# Mutating a minibinder against a glycosyl transferase family 3 protein

The target is a glycosyl transferase family 3 domain-containing protein from an Actinomycetota bacterium, possibly a single domain of it. The site is largely helical, mixing nonpolar side chains with some polar and charged ones.

Target sequence: MDRQVIGVSDPRVAPTVVGVLAARGAARAMVVTGSDGMDELTTTGPSTLHELRDGKVTTRQFDPAEVGLTPVEPAAIAGGDAAANAAIAERVLGGELGPHRDIVCLNAAAGLVVSGLVDDLVAGVESARASIDSGAARGALDRLVAVCAELAQ

Starting binder, 64 residues in three helices: SEEEKRELAEKLFERLREEFKEDDAGFSAAFIIYYIASKYQAVIEGLGKEELEALRRFIQEFLS

Predicted starting complex, target first:
């Protein structure tokens, strides 16, 4: 079964992308375009969401308010140099609240929706938050690192 | 060698499938880690190029 999340920065292309997936019999897909030109679900404003489910394509605007978020300025979700980005990653995995956590959880939620583990983005964001807050995401990273070290021997 | 790298990637991929079997926390963790690495181009301690590729492949194969 083909299941995908695809970000497209050009909104004129997104309907064609999801239409092709539907014609090819994909099980689930989500094609997303941020209103700010991001090829992701953005938190600076709404995103256009094309969802393929049960052979049907629906298109709607997704507003961050649906998951309890207030729009942020683009600078709030910007990365930095390698050291700054590593610090951002550690803080998000450690449970620090803020705009980086929010956009991470939102886009992880899209993956959970297309996988079939949750029914919608609200449930997906709650699941992503729970993974971070319980320590499960941090623990999973630690196990991944340990497995990689073991196999590299 | 390229053959040894390929074998390690396959072993890592299979271990990821076992460790992160379908549940909300496991898949949330996989998506979160991959998304952070991709978006922030972050060097996460202990997670190099081969590990990120195995994780990307895990996510894609799971979603296939």
């Amino acid at each position: 079964m083909d299941r995908q999340v695809i970000g497209v920065s050009d909104p004129r292309v997104a309907p064609t992308v999801v239409g092709v997936l539907a014609a090819r019999g994909a099980a689930r897909a989500m094609v997303v375009t941020g209103s700010d030109g991001m090829d992701e679900l953005t938190t600076t404003g709404p995103s256009t969401l094309h969802e393929l489910r049960d052979g049907k394509v629906t298109t709607r605007q997704f507003d961050p308010a649906e998951v309890g978020l207030t729009p942020v300025e683009p600078a709030a979700i910007a990365g930095g140099d390698a050291a700054a980005n590593a610090a951002i990653a550690e803080r998000v995995l450690g449970g620090e609240l803020g705009p980086h956590r929010d956009i991470v959880c939102l886009n992880a939620a899209a993956g959970l929706v297309v996988s079939g583990l949750v029914d919608d983005l609200v449930a997906g964001v709650e699941s992503a938050r729970a993974s971070i807050d319980s320590g499960a995401a941090r623990g999973a990273l630690d196990r991944l690192v340990a497995v990689c070290a073991e196999l590299a021997q | 060698s390229e053959e040894e790298k390929r074998e390690l990637a396959e072993k890592l991929f299979e271990r990821l499938r076992e460790e992160f079997k379908e549940d909300d926390a496991g898949f949330s963790a996989a998506f979160i880690i991959y998304y952070i690495a991709s978006k922030y181009q972050a060097v996460i301690e202990g997670l190099g190029k081969e590990e990120l590729e195995a994780l990307r492949r895990f996510i894609q194969e799971f979603l296939s």

Every structure and binding outcome here is computed, not measured. All mutations are in the binder.

## F27K and L63M

If the binder carried F27K and L63M, would its predicted binding get stronger? Yes, it would. K27 settles against target L117, which phenylalanine only grazed. In helix 3, flexible M63 keeps leucine's contacts with target R3 and S115 and adds V114. Either could be responsible, and both carry forward.

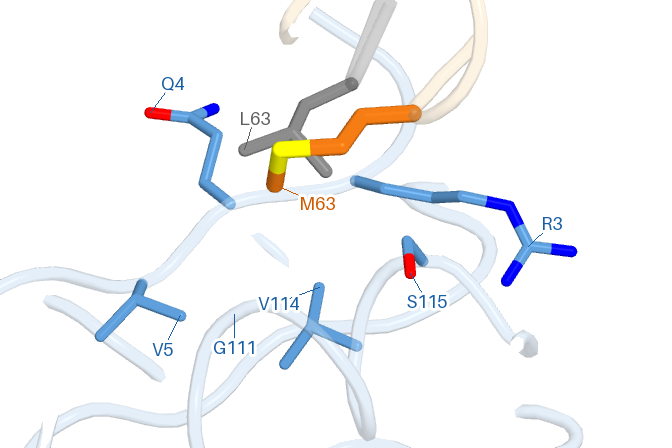
L63M near target R3, V114 and S115, with the old side chain gray, the new orange and target residues blue. These views use one predicted model apiece and draw its polar contacts as dashes; the description keeps to bonds found in a majority of the models.

## L8I

Does the L8I variant bind more tightly than the running best? No, predicted binding is essentially unchanged. In helix 1, isoleucine gives up leucine's contact with target L151, apparently at little cost. L8 stays.

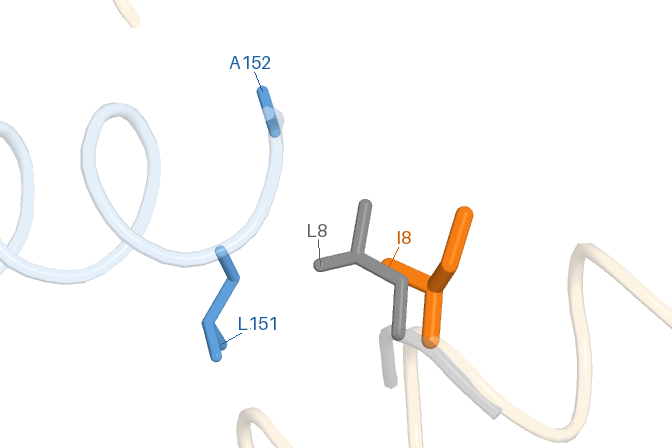
L8I near target L151 and A152.

## S28A and Q60S

Is the variant with S28A and Q60S a predicted improvement? No, it's on par, and is set aside. In helix 2, A28 still touches target L112 but lacks serine's hydroxyl for hydrogen bonding to S127. Shorter S60 hardly reaches target M1. Neither weakened interaction seems essential.

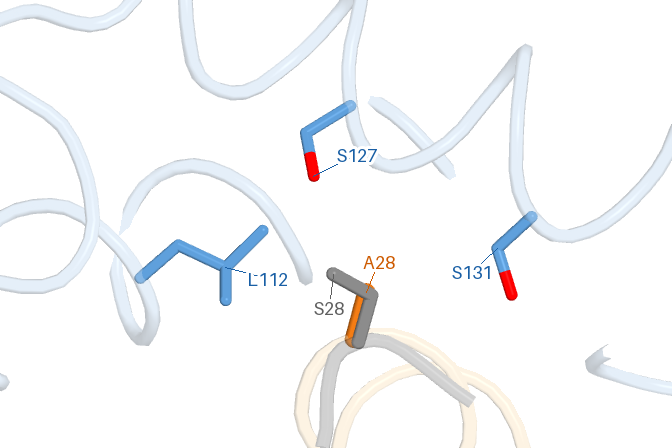
S28A near target L112, S127 and S131.

## K11M and Q60H

Do K11M and Q60H bring about stronger binding? No, predicted binding matches the running best, so neither is kept. M11 lies against target L151 as lysine did, while H60 trades glutamine's contact with target M1 for glancing ones with D2 and R3.

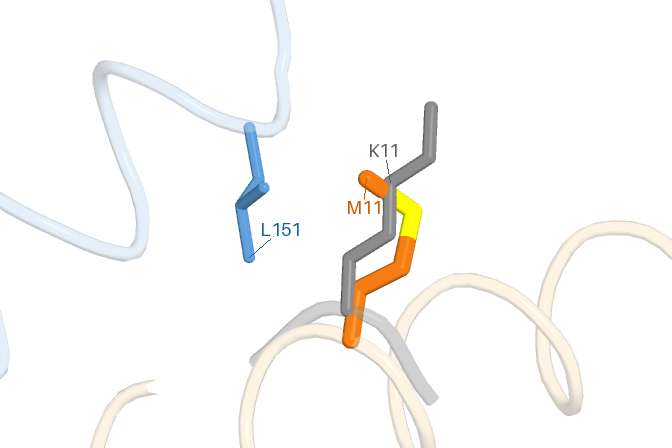
K11M beside target L151.

## I44D

With I44D, would predicted binding get stronger? No, it would stay about the same. This loop residue leaves target L141 for V145 and brings a negative charge near E90. Binder V43 takes over the L141 contact, perhaps compensating. I44 stays.

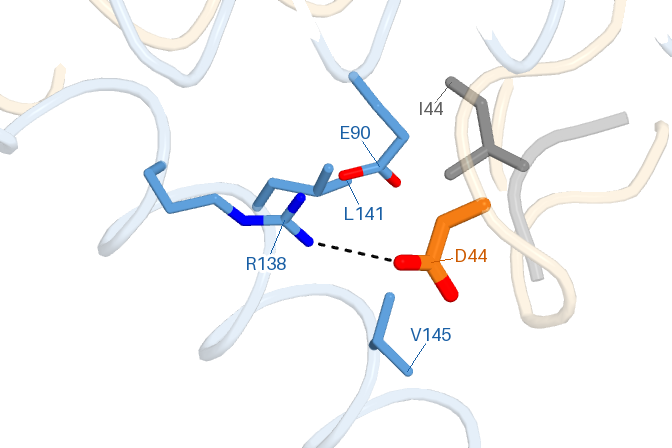
I44D near target E90, L141 and V145.

## E19L, F31M and F62Q

Does the variant with E19L, F31M and F62Q bind more tightly? No, predicted binding is essentially unchanged. L19 replaces a salt bridge to target R143 with simple packing. M31 keeps target G111 and L112 but loses A108, and Q62 drops a faint contact with target S115. Opposing effects could be cancelling, and the set is not kept.

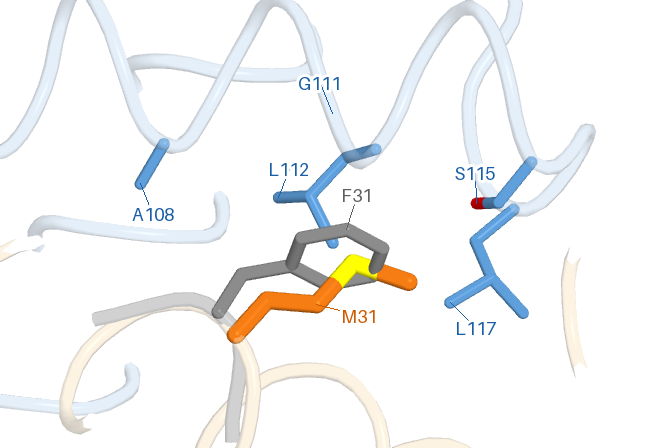
F31M near target A108, G111 and L112.

## R15T

Is R15T a predicted improvement? No, it's on par. Short, neutral threonine still meets target V147 but cannot form arginine's salt bridge with E150, suggesting that bridge is dispensable. R15 stays.

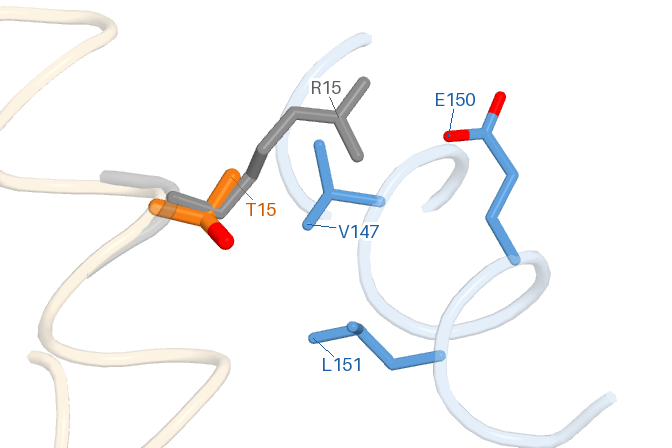
R15T near target V147 and E150.

## L12Q

Does L12Q bring about stronger binding? No, predicted binding matches the running best. In helix 1, polar glutamine keeps leucine's contacts with target C148 and L151 but loses V147. Binder L8 gains target A152, while hydrogen bonds to target S127 and S131 disappear. L12 stays.

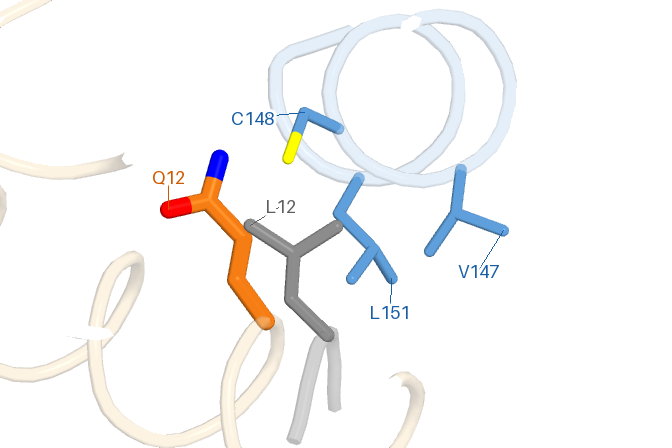
L12Q near target V147, C148 and L151.

## L8V

If the binder carried L8V, would predicted binding get stronger? No, it would stay about the same. Smaller valine still reaches target L151, so this position seems tolerant among branched nonpolar residues. L8 is retained.

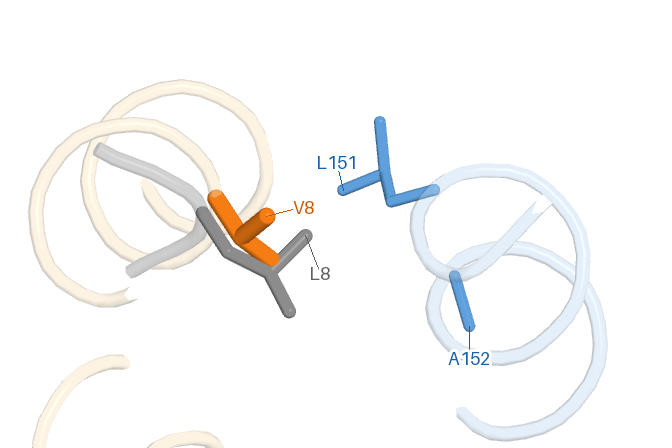
L8V near target L151 and A152.

## L12F and G46E

Does the variant with L12F and G46E bind more tightly? No, predicted binding is essentially unchanged. The F12 ring adds target L144 to leucine's contacts, and loop residue E46 rests on target V145, which glycine only brushed. The extra contacts bring no net gain, and neither mutation is kept.

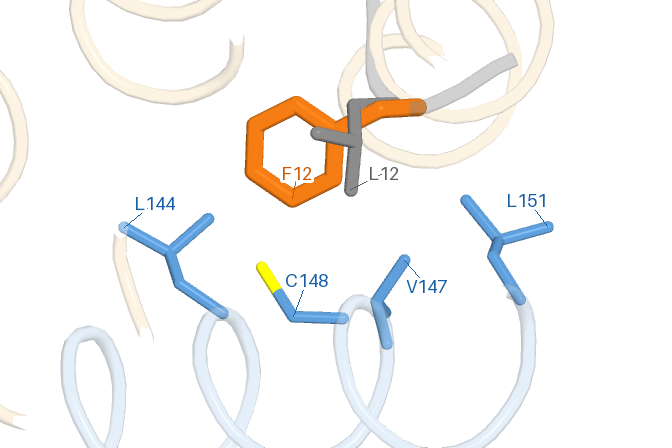
L12F near target L144, V147, C148 and L151.

## L12E, I32N and Y40W

Is the variant with L12E, I32N and Y40W a predicted improvement? No, it's a large step backward, and is discarded. It cannot be placed reliably on the target, so its contacts are unknown.

In the running best, L12 meets target V147, C148 and L151, and I32 meets target A128 and I132. Y40 lies against target I88 and hydrogen bonds to N85 and H100. Burying a charge or an amide could be costly, as could a bulkier ring, but the causes cannot be separated.

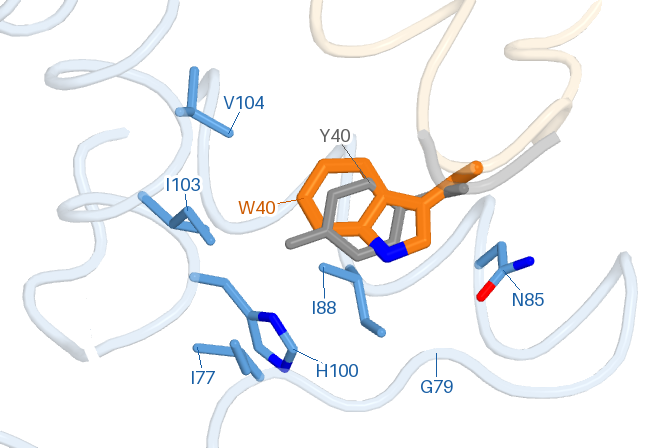
Y40W near target N85, I88 and H100.

## K39N, I44Y and G46F

Do K39N, I44Y and G46F bring about stronger binding? No, predicted binding weakens, and all are dropped. N39 loses lysine's salt bridge with target E40 and its contact with I103. Y44 lets go of target L141, while F46 gains V145. Binder I36 also loses target A89 and V92. The missing bridge is one plausible cause among several.

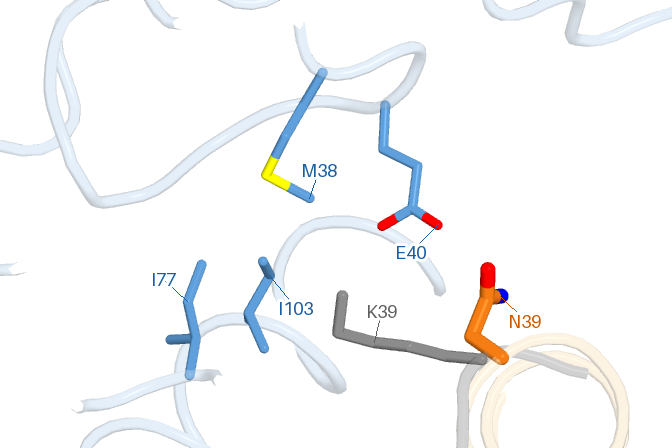
K39N near target E40 and I103.

## L12T

With L12T, would predicted binding get stronger? Yes, much stronger, and T12 carries forward. Threonine keeps only target C148, giving up V147 and L151, while binder L8 gains target C148 and A152. A smaller side chain may let helix 1 seat better against the target helix, which would explain why the larger glutamine and phenylalanine gave no gain.

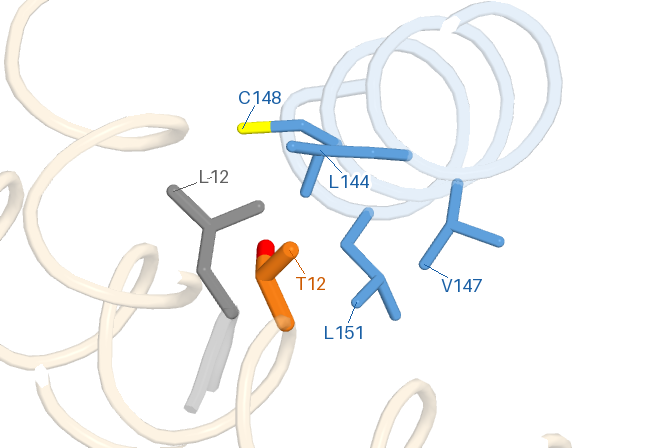
L12T near target V147, C148 and L151.

## A29Q

Does the A29Q variant bind more tightly? No; predicted binding is far weaker. In helix 2, alanine sits against target A137, and glutamine spreads onto A136 and A140 too, while binder L8 and T12 both lose target C148. A long polar side chain probably wedges apart closely fitting helices. A29 stays.

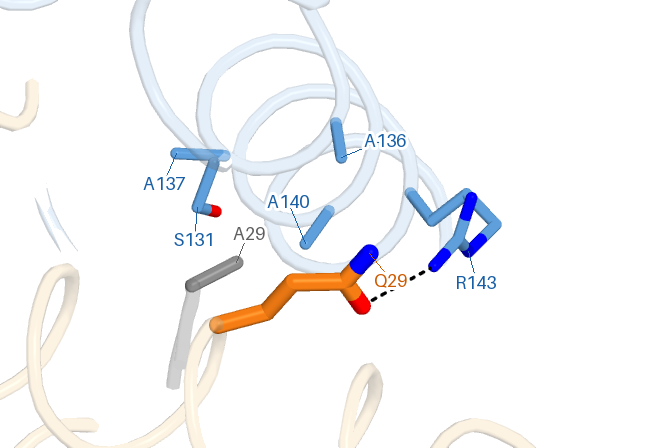
A29Q near target A136, A137 and A140.

## F31M

Is F31M alone a predicted improvement? Yes, and it carries forward. Methionine keeps target G111 and L112 and gives up A108, while binder L47 regains target L144. A flexible chain may fit here better than a rigid ring. Its earlier neutral showing came with two other mutations and before L12T, so context may matter.

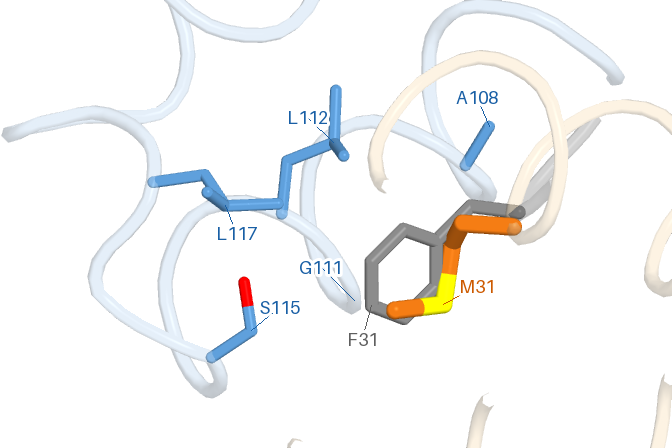
F31M near target A108, G111 and L112.

## K11R, E61D and F62M

Do K11R, E61D and F62M bring about stronger binding? Yes, stronger binding is predicted, and all are kept. Longer R11 rests on target L151, which lysine was by now only skimming. M62 shifts from target S115 to nonpolar L117. Position 61 makes no lasting contact before or after. No single mutation can be credited.

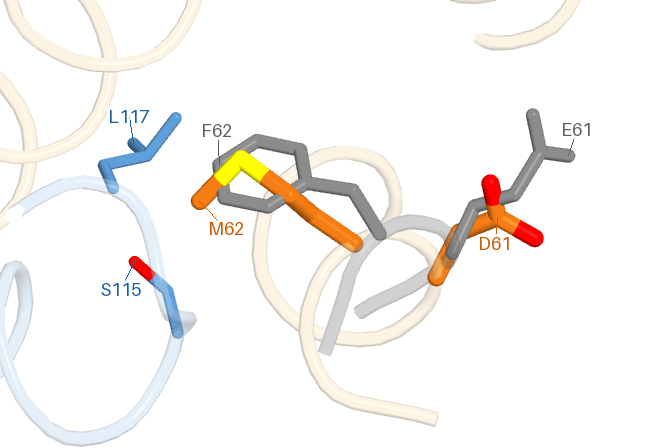
F62M and E61D with target S115 and L117.

## T12I

If the binder carried T12I, would predicted binding get stronger? No, it would weaken greatly. Isoleucine keeps target C148 and adds L151, but binder L8 loses target C148 and binder E51 loses target L144. Isoleucine branches like threonine, so threonine's advantage probably lies in its smaller size, perhaps helped by its hydroxyl. T12 stays.

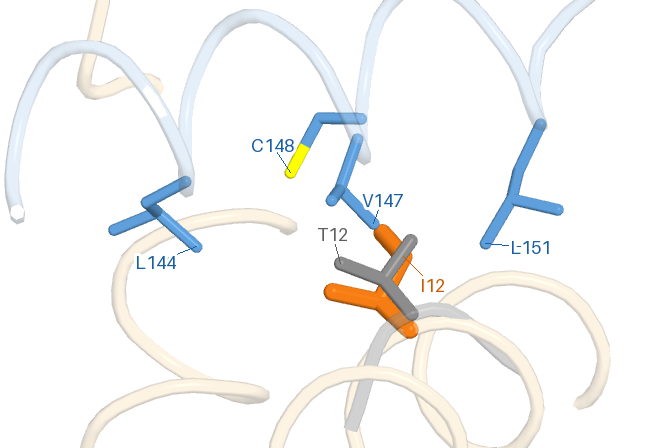
T12I near target L144, C148 and L151.

## What this target wants

The best design overall carries K11R, L12T, F27K, F31M, E61D, F62M and L63M. It is predicted to bind far better than the start, with a confidently modelled interface.

Its sequence: SEEEKRELAERTFERLREEFKEDDAGKSAAMIIYYIASKYQAVIEGLGKEELEALRRFIQDMMS

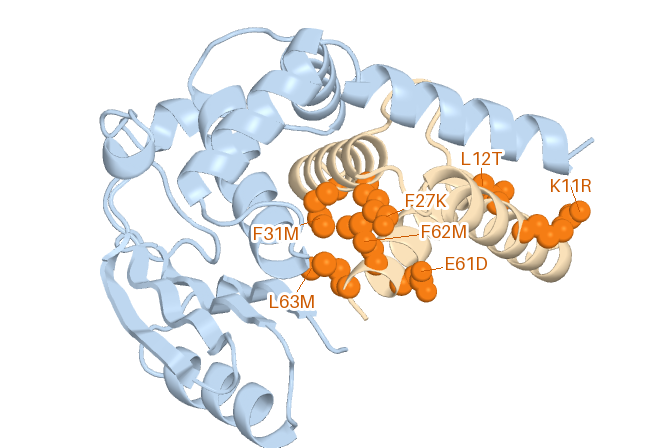
The final complex, with the target pale blue, the binder pale orange and side chains that differ from the start as orange spheres.

The predictions favor small side chains at two binder positions: threonine at 12, facing target C148, and alanine at 29, near target A137. Nonpolar packing surrounds them. Binder L8 covers target C148, L151 and A152, binder I32 meets target A128 and I132, and binder M31 lies over target G111 and L112. Binder I33 and I36 pack too, though neither was varied.

The favored design also keeps the K39 salt bridge to target E40 and the Y40 hydrogen bond to target H100, both tested only alongside other mutations. Long, flexible side chains at binder 11, 27, 62 and 63 appear to suit target L151, L117 and V114, though they arrived in groups. Polar contacts from binder 15 and 28 look optional.

The predictions argue against larger residues at 12, glutamine at 29, and the combinations L12E with I32N and Y40W, and K39N with I44Y and G46F. On this target, a side chain that touches more residues can still leave the modelled binder fitting worse.